The target was a STAS domain-containing protein from Polyangiaceae, and its sequence here may represent a single domain.

Target sequence: MGLFGNLIVSVQGGLTDGQVEQLRDDVTGSIESRSPRGLIVDLSGVEILDSYLTRAIRDIALTARLMGVRTAVCGLRPAVAIALVEMDLEIPGVVTALNLERAVEMLAPSAEDDLMPPELTNEVTHEDPSS

Starting minibinder sequence: HELEEALRELRRALRRYERAKRRYEREKREALEEGYRFARATARYEAGLSSGDDFDLDDLLDALDEAFEAWNEFGRAYRRYQRRKRRYERLAAQ

Predicted structure:
């Protein structure tokens, strides 16, 4: 599932531990095989987030990060956000959005999309001739 | 000499662990407070849907951003606290 080069994962509530493992494996495999520009994890279907599902989301986000894929989490309900803090759970390196539309906007490409037509323009140390 | 140096290292590690613990506790409390503010903003927004008040959406978005920033600060404080705790415990076992 892609939108503007994003892989979109809709997480269902009520998953068994085995179903969560399958979700993690499927998403991780998709990131590795398709190399999406970004990943969006939609939690709007999740009313209760336990530590097992949180760890799976964290593993997915870490895998994406290692592949240079930015991750946004959306649809996070307040009760879920509070539960994450109460359980000392954290997902480093993700951004949050209210919903899928906002997540797409947050991951949208900007100036970094511009290909540098000549190889001379990719110099980070670039032309500071006088400094 | 060597015993005195080891005791100084242990005391320094204990102070760092205690400071990290206090920061973690503060950041956790602040993250919970921002989570509750997010919950209240959500409730106001949902109530406002029947009135058609678009201003409540902006408040909801701000509350979400603030809650997430607080959650990130909490996460950093938690990791530091755990790291300092492990160091102290390791030195104390010697």
């Amino acid at each position: 599932m892609g939108l503007f080069g994003n892989l979109i994962v809709s997480v269902q509530g009520g998953l068994t531990d085995g179903q969560v493992e399958q979700l993690r494996d499927d998403v991780t495999g998709s990131i590795e095989s398709r190399s999406p520009r970004g990943l969006i994890v939609d939690l709007s279907g999740v009313e209760i987030l336990d530590s097992y599902l949180t760890r799976a989301i964290r593993d997915i986000a870490l895998t994406a990060r290692l592949m240079g894929v930015r991750t946004a989490v959306c649809g996070l309900r307040p009760a879920v956000a509070i539960a994450l803090v109460e359980m000392d759970l954290e997902i480093p390196g993700v951004v949050t959005a209210l919903n899928l539309e906002r997540a797409v906007e947050m991951l949208a490409p900007s100036a970094e999309d511009d290909l540098m037509p000549p190889e001379l323009t990719n110099e980070v140390t670039h032309e500071d001739p006088s400094s | 000499h060597e015993l005195e140096e080891a005791l100084r290292e242990l005391r320094r590690a204990l102070r760092r662990y205690e400071r990290a613990k206090r920061r973690y506790e503060r950041e956790k409390r602040e993250a919970l407070e921002e989570g509750y503010r997010f919950a209240r903003a959500t409730a106001r927004y949902e109530a406002g849907l029947s009135s058609g008040d678009d201003f409540d959406l902006d408040d909801l978005l701000d509350a979400l951003d603030e809650a997430f920033e607080a959650w990130n600060e909490f996460g950093r404080a938690y990791r530091r606290y755990q790291r300092r705790k492990r160091r102290y415990e390791r030195l104390a076992a010697q």

All structures and effects on binding described here were predicted by computation, not measured.

## Design 1: F68M

The mutation F68M, in helix 2 of the binder, reduced predicted binding. Phe68 had lain against Val94, Val95 and Thr96 of the target. Methionine kept Thr96 and reached the target's Leu76, but lost both valines, suggesting that a flat ring covered this stretch better than a flexible chain. The starting design remained the template, the best design so far and the basis for further mutations.

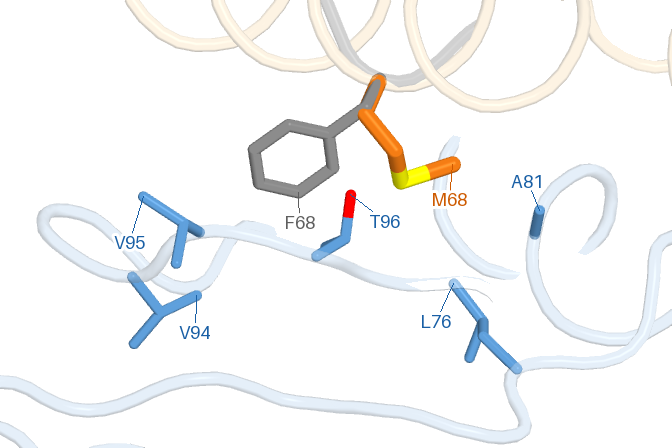
F68M near target Leu76 and Val94 to Thr96, with the old side chain in gray, the new one in orange and target residues in blue. The close-ups each come from a single predicted structure, whose polar contacts are dashed; only those that persist from model to model count as bonds in the text.

## Design 2: Y36L and F74W

With Y36L in helix 1 and F74W in helix 2, predicted affinity fell sharply. In the template, Tyr36 had rested on the target's Ile82, and Phe74 on its Val85 and Asp88. The variant could not be placed on the target with confidence. A shorter leucine may have fallen short of Ile82, or the larger tryptophan may not have fitted, but the two effects could not be separated. Both mutations were discarded.

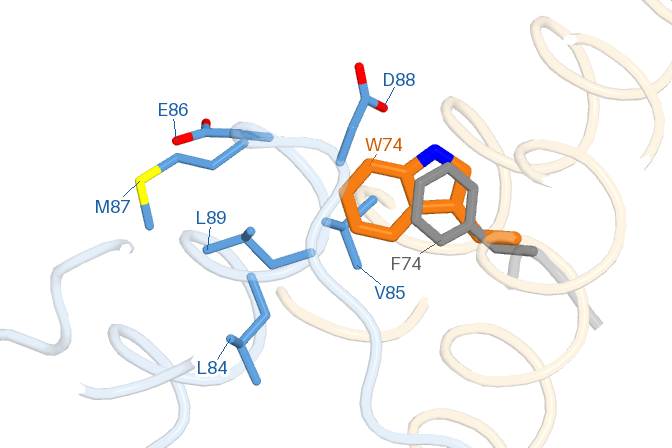
F74W overlaid on the template's pose, beside target Leu84 to Leu89.

## Design 3: Y78F

Y78F, in helix 2, left predicted binding essentially unchanged. Phenylalanine sat against the target's Asp88 just as tyrosine had. The two residues differ only by a hydroxyl group, which therefore appeared to contribute little. The template kept Tyr78.

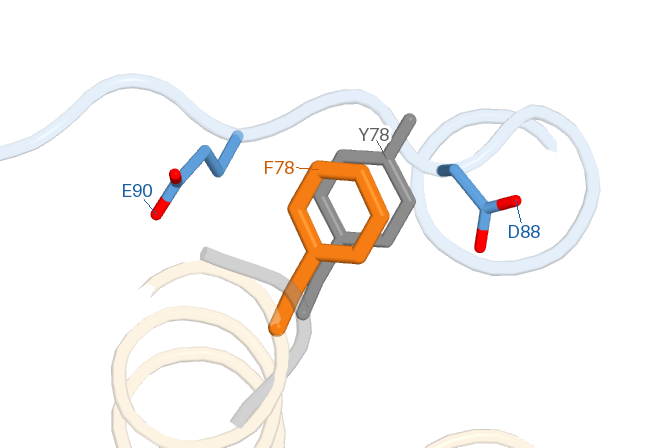
Y78F beside target Asp88 and Glu90.

## Design 4: L61E

Predicted affinity increased when L61E was introduced into helix 2. Leu61 had touched only Leu98 of the target. Glutamate preserved that contact while also lying against the target's Arg102 and forming a salt bridge with it. The likely advantage was a side chain whose methylene groups could rest on the leucine while its carboxylate paired with the neighbouring positive charge. Elsewhere, the binder's Lys28 gained a hydrogen bond to the backbone of target Glu86. This design became the template.

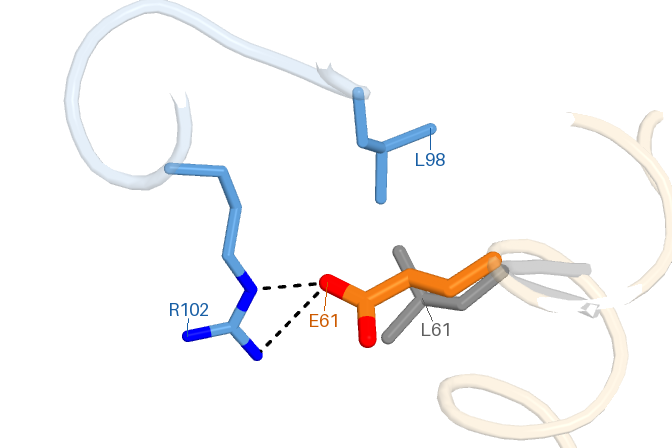
L61E with target Leu98 and Arg102.

## Design 5: A31N and L32N

The adjacent helix 1 mutations A31N and L32N greatly reduced predicted binding. Ala31 and Leu32 had both met the target's Val85, with Leu32 also touching Glu86, and without them no reliable binding mode emerged. Polar amides are poor partners for a valine, and asparagine is unfavorable within helices, so either property may have mattered. The loss could not be assigned to one position, and the template was retained.

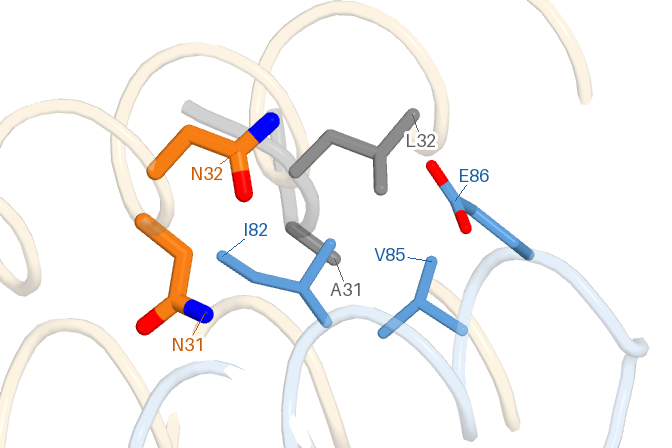
A31N and L32N superimposed on the template's pose, near target Ile82, Val85 and Glu86.

## Design 6: L32W

L32W on its own caused a large decrease in predicted affinity. Where Leu32 had fitted against target Val85 and Glu86, tryptophan left the binder's position uncertain. Hydrophobic character alone was evidently insufficient, and the indole was probably too bulky for the space beside the target's helix. Leu32 was kept.

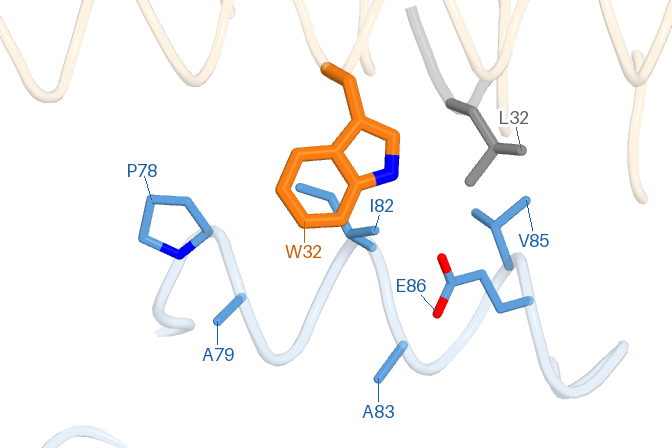
L32W shown in the template's pose, with target Ile82, Val85 and Glu86.

## Design 7: F68L

Predicted affinity fell with F68L. Of the target residues covered by Phe68, leucine retained Thr96 but reached neither Val94 nor Val95. Methionine had lost the same valines, which strengthened the inference that this site needed the breadth of an aromatic ring. The mutation was not carried forward.

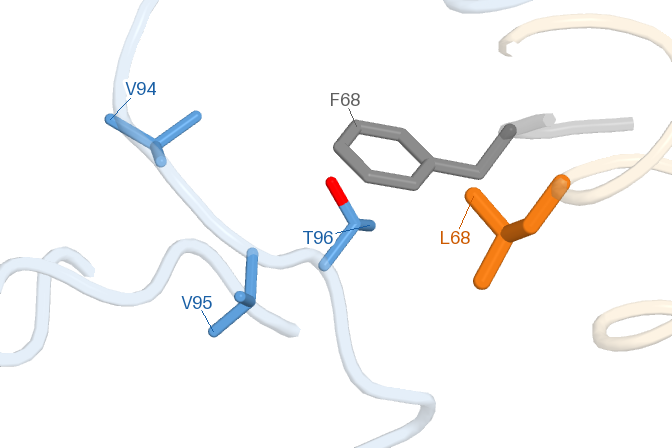
F68L facing target Val94, Val95 and Thr96.

## Design 8: L60Q and Y78M

After L60Q and Y78M were made together in helix 2, predicted binding was about the same. Gln60 maintained the contact that leucine had made with target Leu98. Met78 stayed against target Asp88 and extended to Glu90, which the binder's Arg79 also came to lie against. Both positions seemed tolerant, although opposing effects could have cancelled. The template did not change.

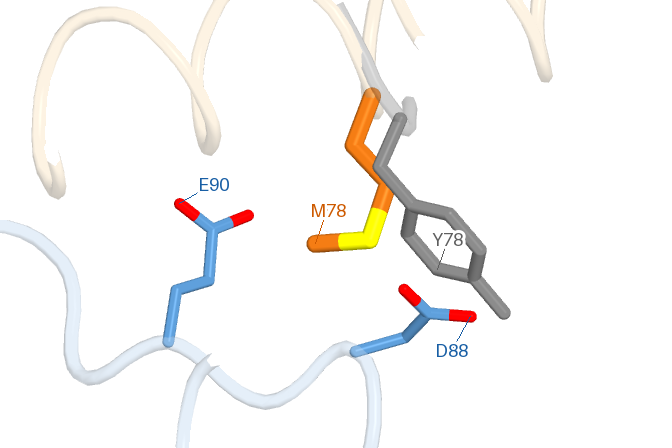
Y78M alongside target Asp88 and Glu90.

## Design 9: K28M

The helix 1 mutation K28M sharply reduced predicted binding. Lys28 had run along target Val85 and Glu86, donated a hydrogen bond to the Glu86 backbone and formed a salt bridge with Asp88. With methionine, the complex was no longer modelled convincingly. Methionine resembles the hydrocarbon portion of lysine but lacks its ammonium group, so the polar interactions were probably what made this residue important. Lys28 stayed in place.

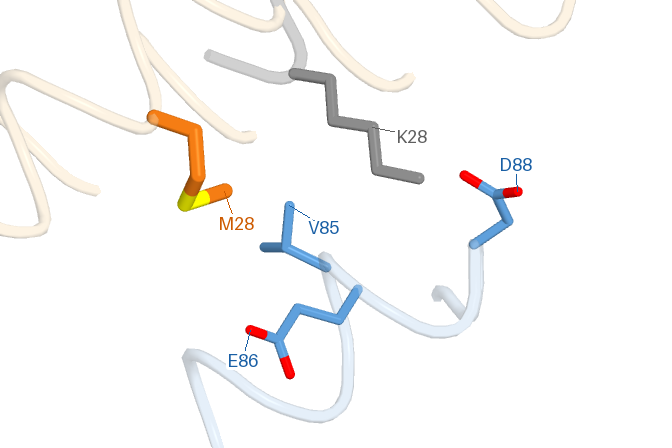
K28M mapped onto the template's pose, near target Val85, Glu86 and Asp88.

## Design 10: F68M with Glu61 present

When F68M was made in the template carrying Glu61, predicted affinity decreased. As in design 1, methionine touched target Leu76 and Thr96 and gave up Val94 and Val95. The added salt bridge to Arg102 thus did not appear to relax the preference for phenylalanine, which was retained.

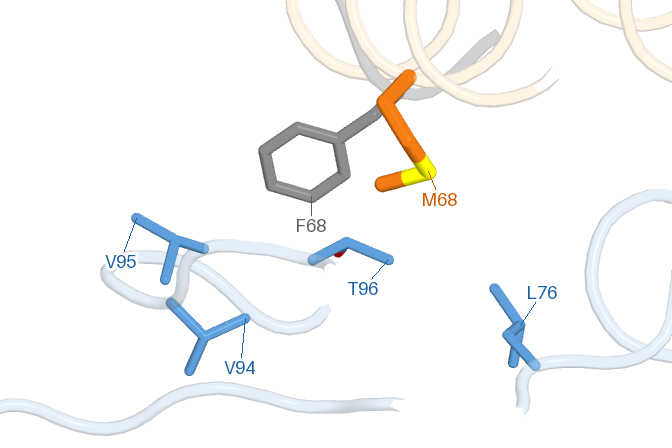
F68M among target Leu76, Val94, Val95 and Thr96.

## Design 11: E61N

E61N produced a steep fall in predicted affinity. Glu61 had contacted target Leu98 and paired with Arg102, whereas the asparagine variant had no dependable placement. Loss of the salt bridge could not be the whole explanation, since the starting design had been well placed with leucine here. The short, polar asparagine may also have packed poorly on Leu98 or weakened helix 2. The template kept Glu61.

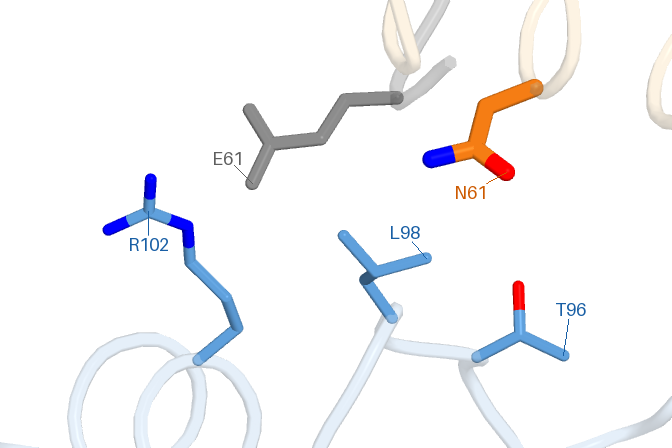
E61N overlaid on the template's pose, with target Thr96, Leu98 and Arg102.

## Design 12: A67Y

Predicted binding was improved by A67Y, in helix 2. Ala67 had made no consistent contact with the target. Tyrosine reached target Leu76 and Ala81 and formed a hydrogen bond to the Ala81 backbone, apparently filling unused space with a ring that also offered a polar anchor. In addition, the binder's Phe38 gained contact with Ala81, and its Arg79 settled against target Glu90. This design was adopted as the template.

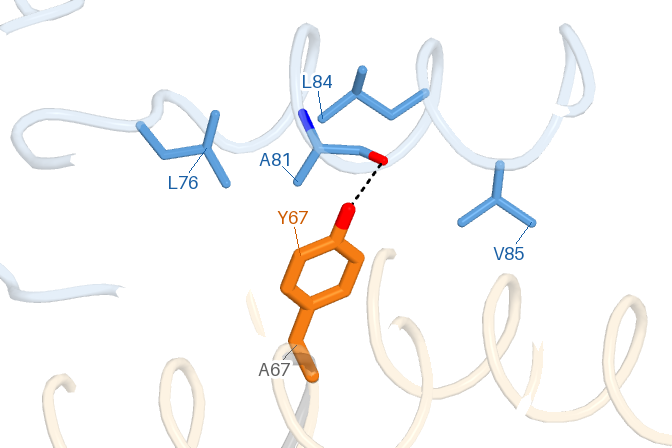
A67Y near target Leu76, Ala81, Leu84 and Val85.

## Design 13: L57E and W71Y

When L57E and W71Y were combined in helix 2, predicted affinity rose. Glu57 kept the contact that leucine had made with target Leu98 and added packing and a salt bridge with Arg102. Trp71 had lain against target Leu84, Glu90 and Ile91 and hydrogen bonded to the Leu89 backbone. The smaller Tyr71 packed only on Leu84, but bonded to the backbones of both Leu89 and Ile91, as a hydroxyl able to donate and accept can do.

Other binder residues also gained interactions: Asp58 paired with Arg102, Glu61 hydrogen bonded to the Leu98 backbone, and Leu64 reached target Thr96. The acidic cluster around Arg102 and the new bond to the target's loop were both plausible sources of the gain, and neither mutation could be credited alone. Both entered the template.

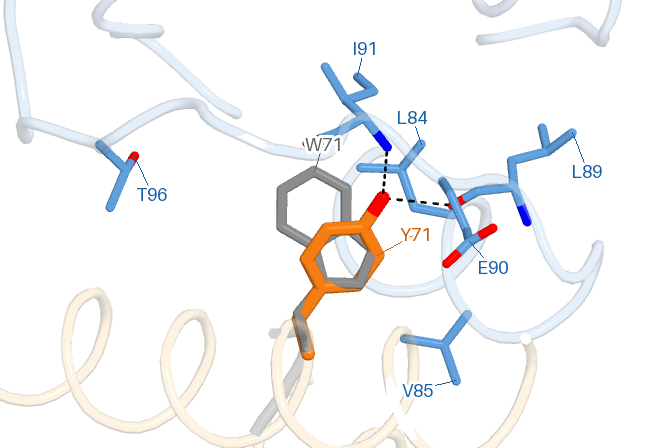
W71Y with target Leu84 and the loop from Leu89 to Ile91.

## Design 14: E61L and Y71W

Restoring two starting residues, through E61L and Y71W, reduced predicted binding. Leu61 still touched target Leu98 but lost the bond to its backbone and all interaction with Arg102. The binder's Glu57 also disengaged from both residues, hinting that the acidic side chains had supported one another's placement. Trp71 kept target Leu84 and the Leu89 backbone bond and gained Val94 and Thr96, but lost the bond to Ile91. The binder's Arg79 additionally reached target Pro92. The new packing apparently failed to offset the lost interactions, although the cost of each mutation was unresolved. Neither was kept.

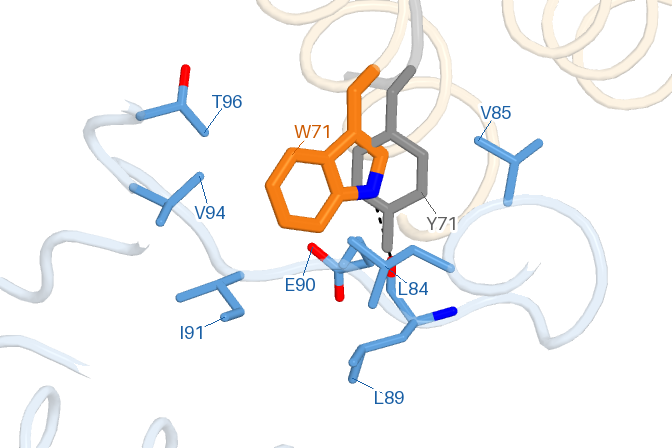
Y71W surrounded by target Leu84, Leu89, Ile91, Val94 and Thr96.

## Design 15: L32F

With L32F, predicted affinity decreased greatly. Leu32 had rested on target Val85, and the phenylalanine variant could not be positioned reliably. Since tryptophan had behaved similarly, the site seemed to accommodate a branched aliphatic side chain but not a rigid aromatic one. The template was left as it was.

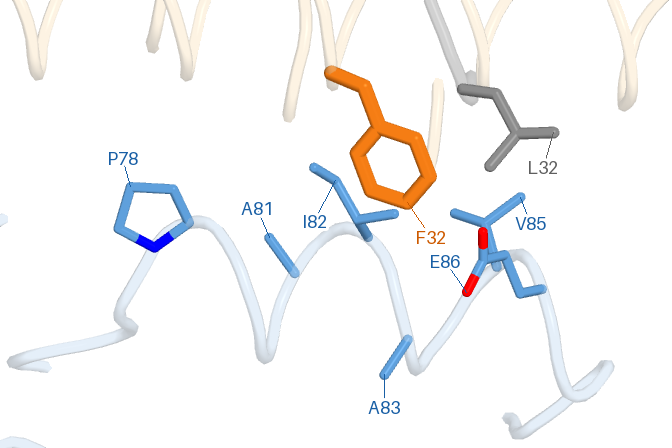
L32F superimposed on the template's pose, beside target Ile82, Val85 and Glu86.

## Design 16: E61R

The charge reversal E61R reduced predicted binding. Arginine still lay against target Leu98, but lost the backbone hydrogen bond and put a positive charge near Arg102 in place of the salt bridge. The binder's Glu57 ceased to pack on Arg102, Asp58 lost its salt bridge, and Tyr67 drew away from target Leu76. Repulsion probably disturbed the acidic cluster. The loss was smaller than that seen earlier with asparagine, perhaps because arginine preserved the Leu98 contact. The mutation was not adopted.

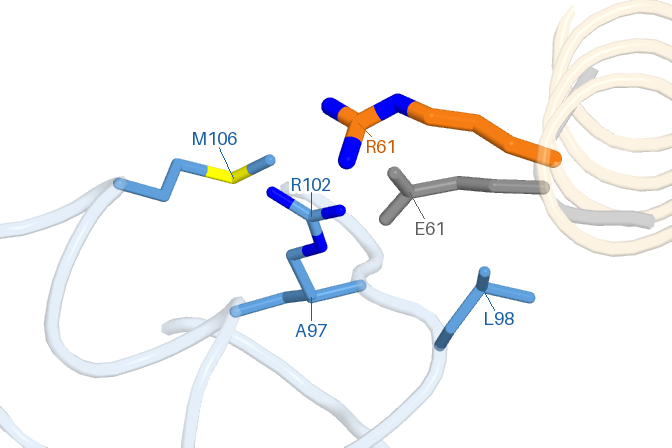
E61R near target Leu98 and Arg102.

## The resulting binder

Design 13 was the best overall, carrying L57E, L61E, A67Y and W71Y. Its predicted binding was greatly improved over the starting design, and its interface was modelled with confidence.

Final sequence: HELEEALRELRRALRRYERAKRRYEREKREALEEGYRFARATARYEAGLSSGDDFDEDDLEDALDEYFEAYNEFGRAYRRYQRRKRRYERLAAQ

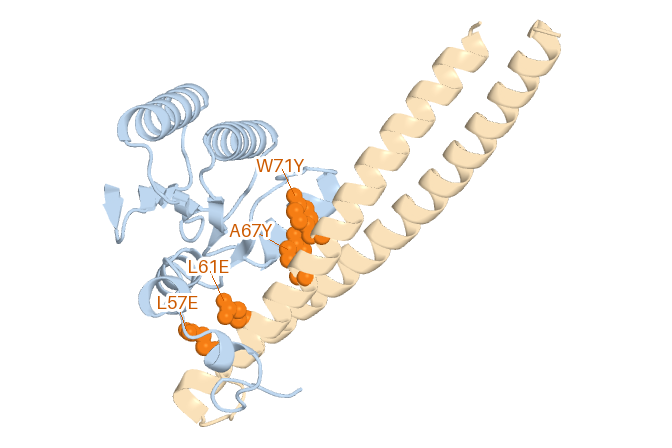
The final complex, with the target in pale blue, the binder in pale orange and the side chains that differ from the start as orange spheres.

## What the predictions favored

In helix 1 of the binder, the predictions favored lysine at position 28, to engage target Asp88 and the Glu86 backbone, and leucine at position 32, against target Val85. Removing the charge at 28 or placing an aromatic ring at 32 was very costly. Ala31, Tyr36 and Phe74 were changed only in pairs of mutations that sharply reduced predicted binding, so they were safest left alone.

In helix 2, the predictions favored phenylalanine at 68, spanning target Val94 to Thr96, and tyrosine at 67, reaching Leu76 and Ala81. Near target Leu98 and Arg102, they favored glutamate at 61, long enough to pack on the first and charged to pair with the second. Glu57 and Tyr71 were favored as a pair, extending the acidic cluster and bonding to the target's loop backbone, while positions 60 and 78 appeared permissive. The substitutions to avoid in this helix were methionine or leucine at 68, and a short amide or a positive charge at 61.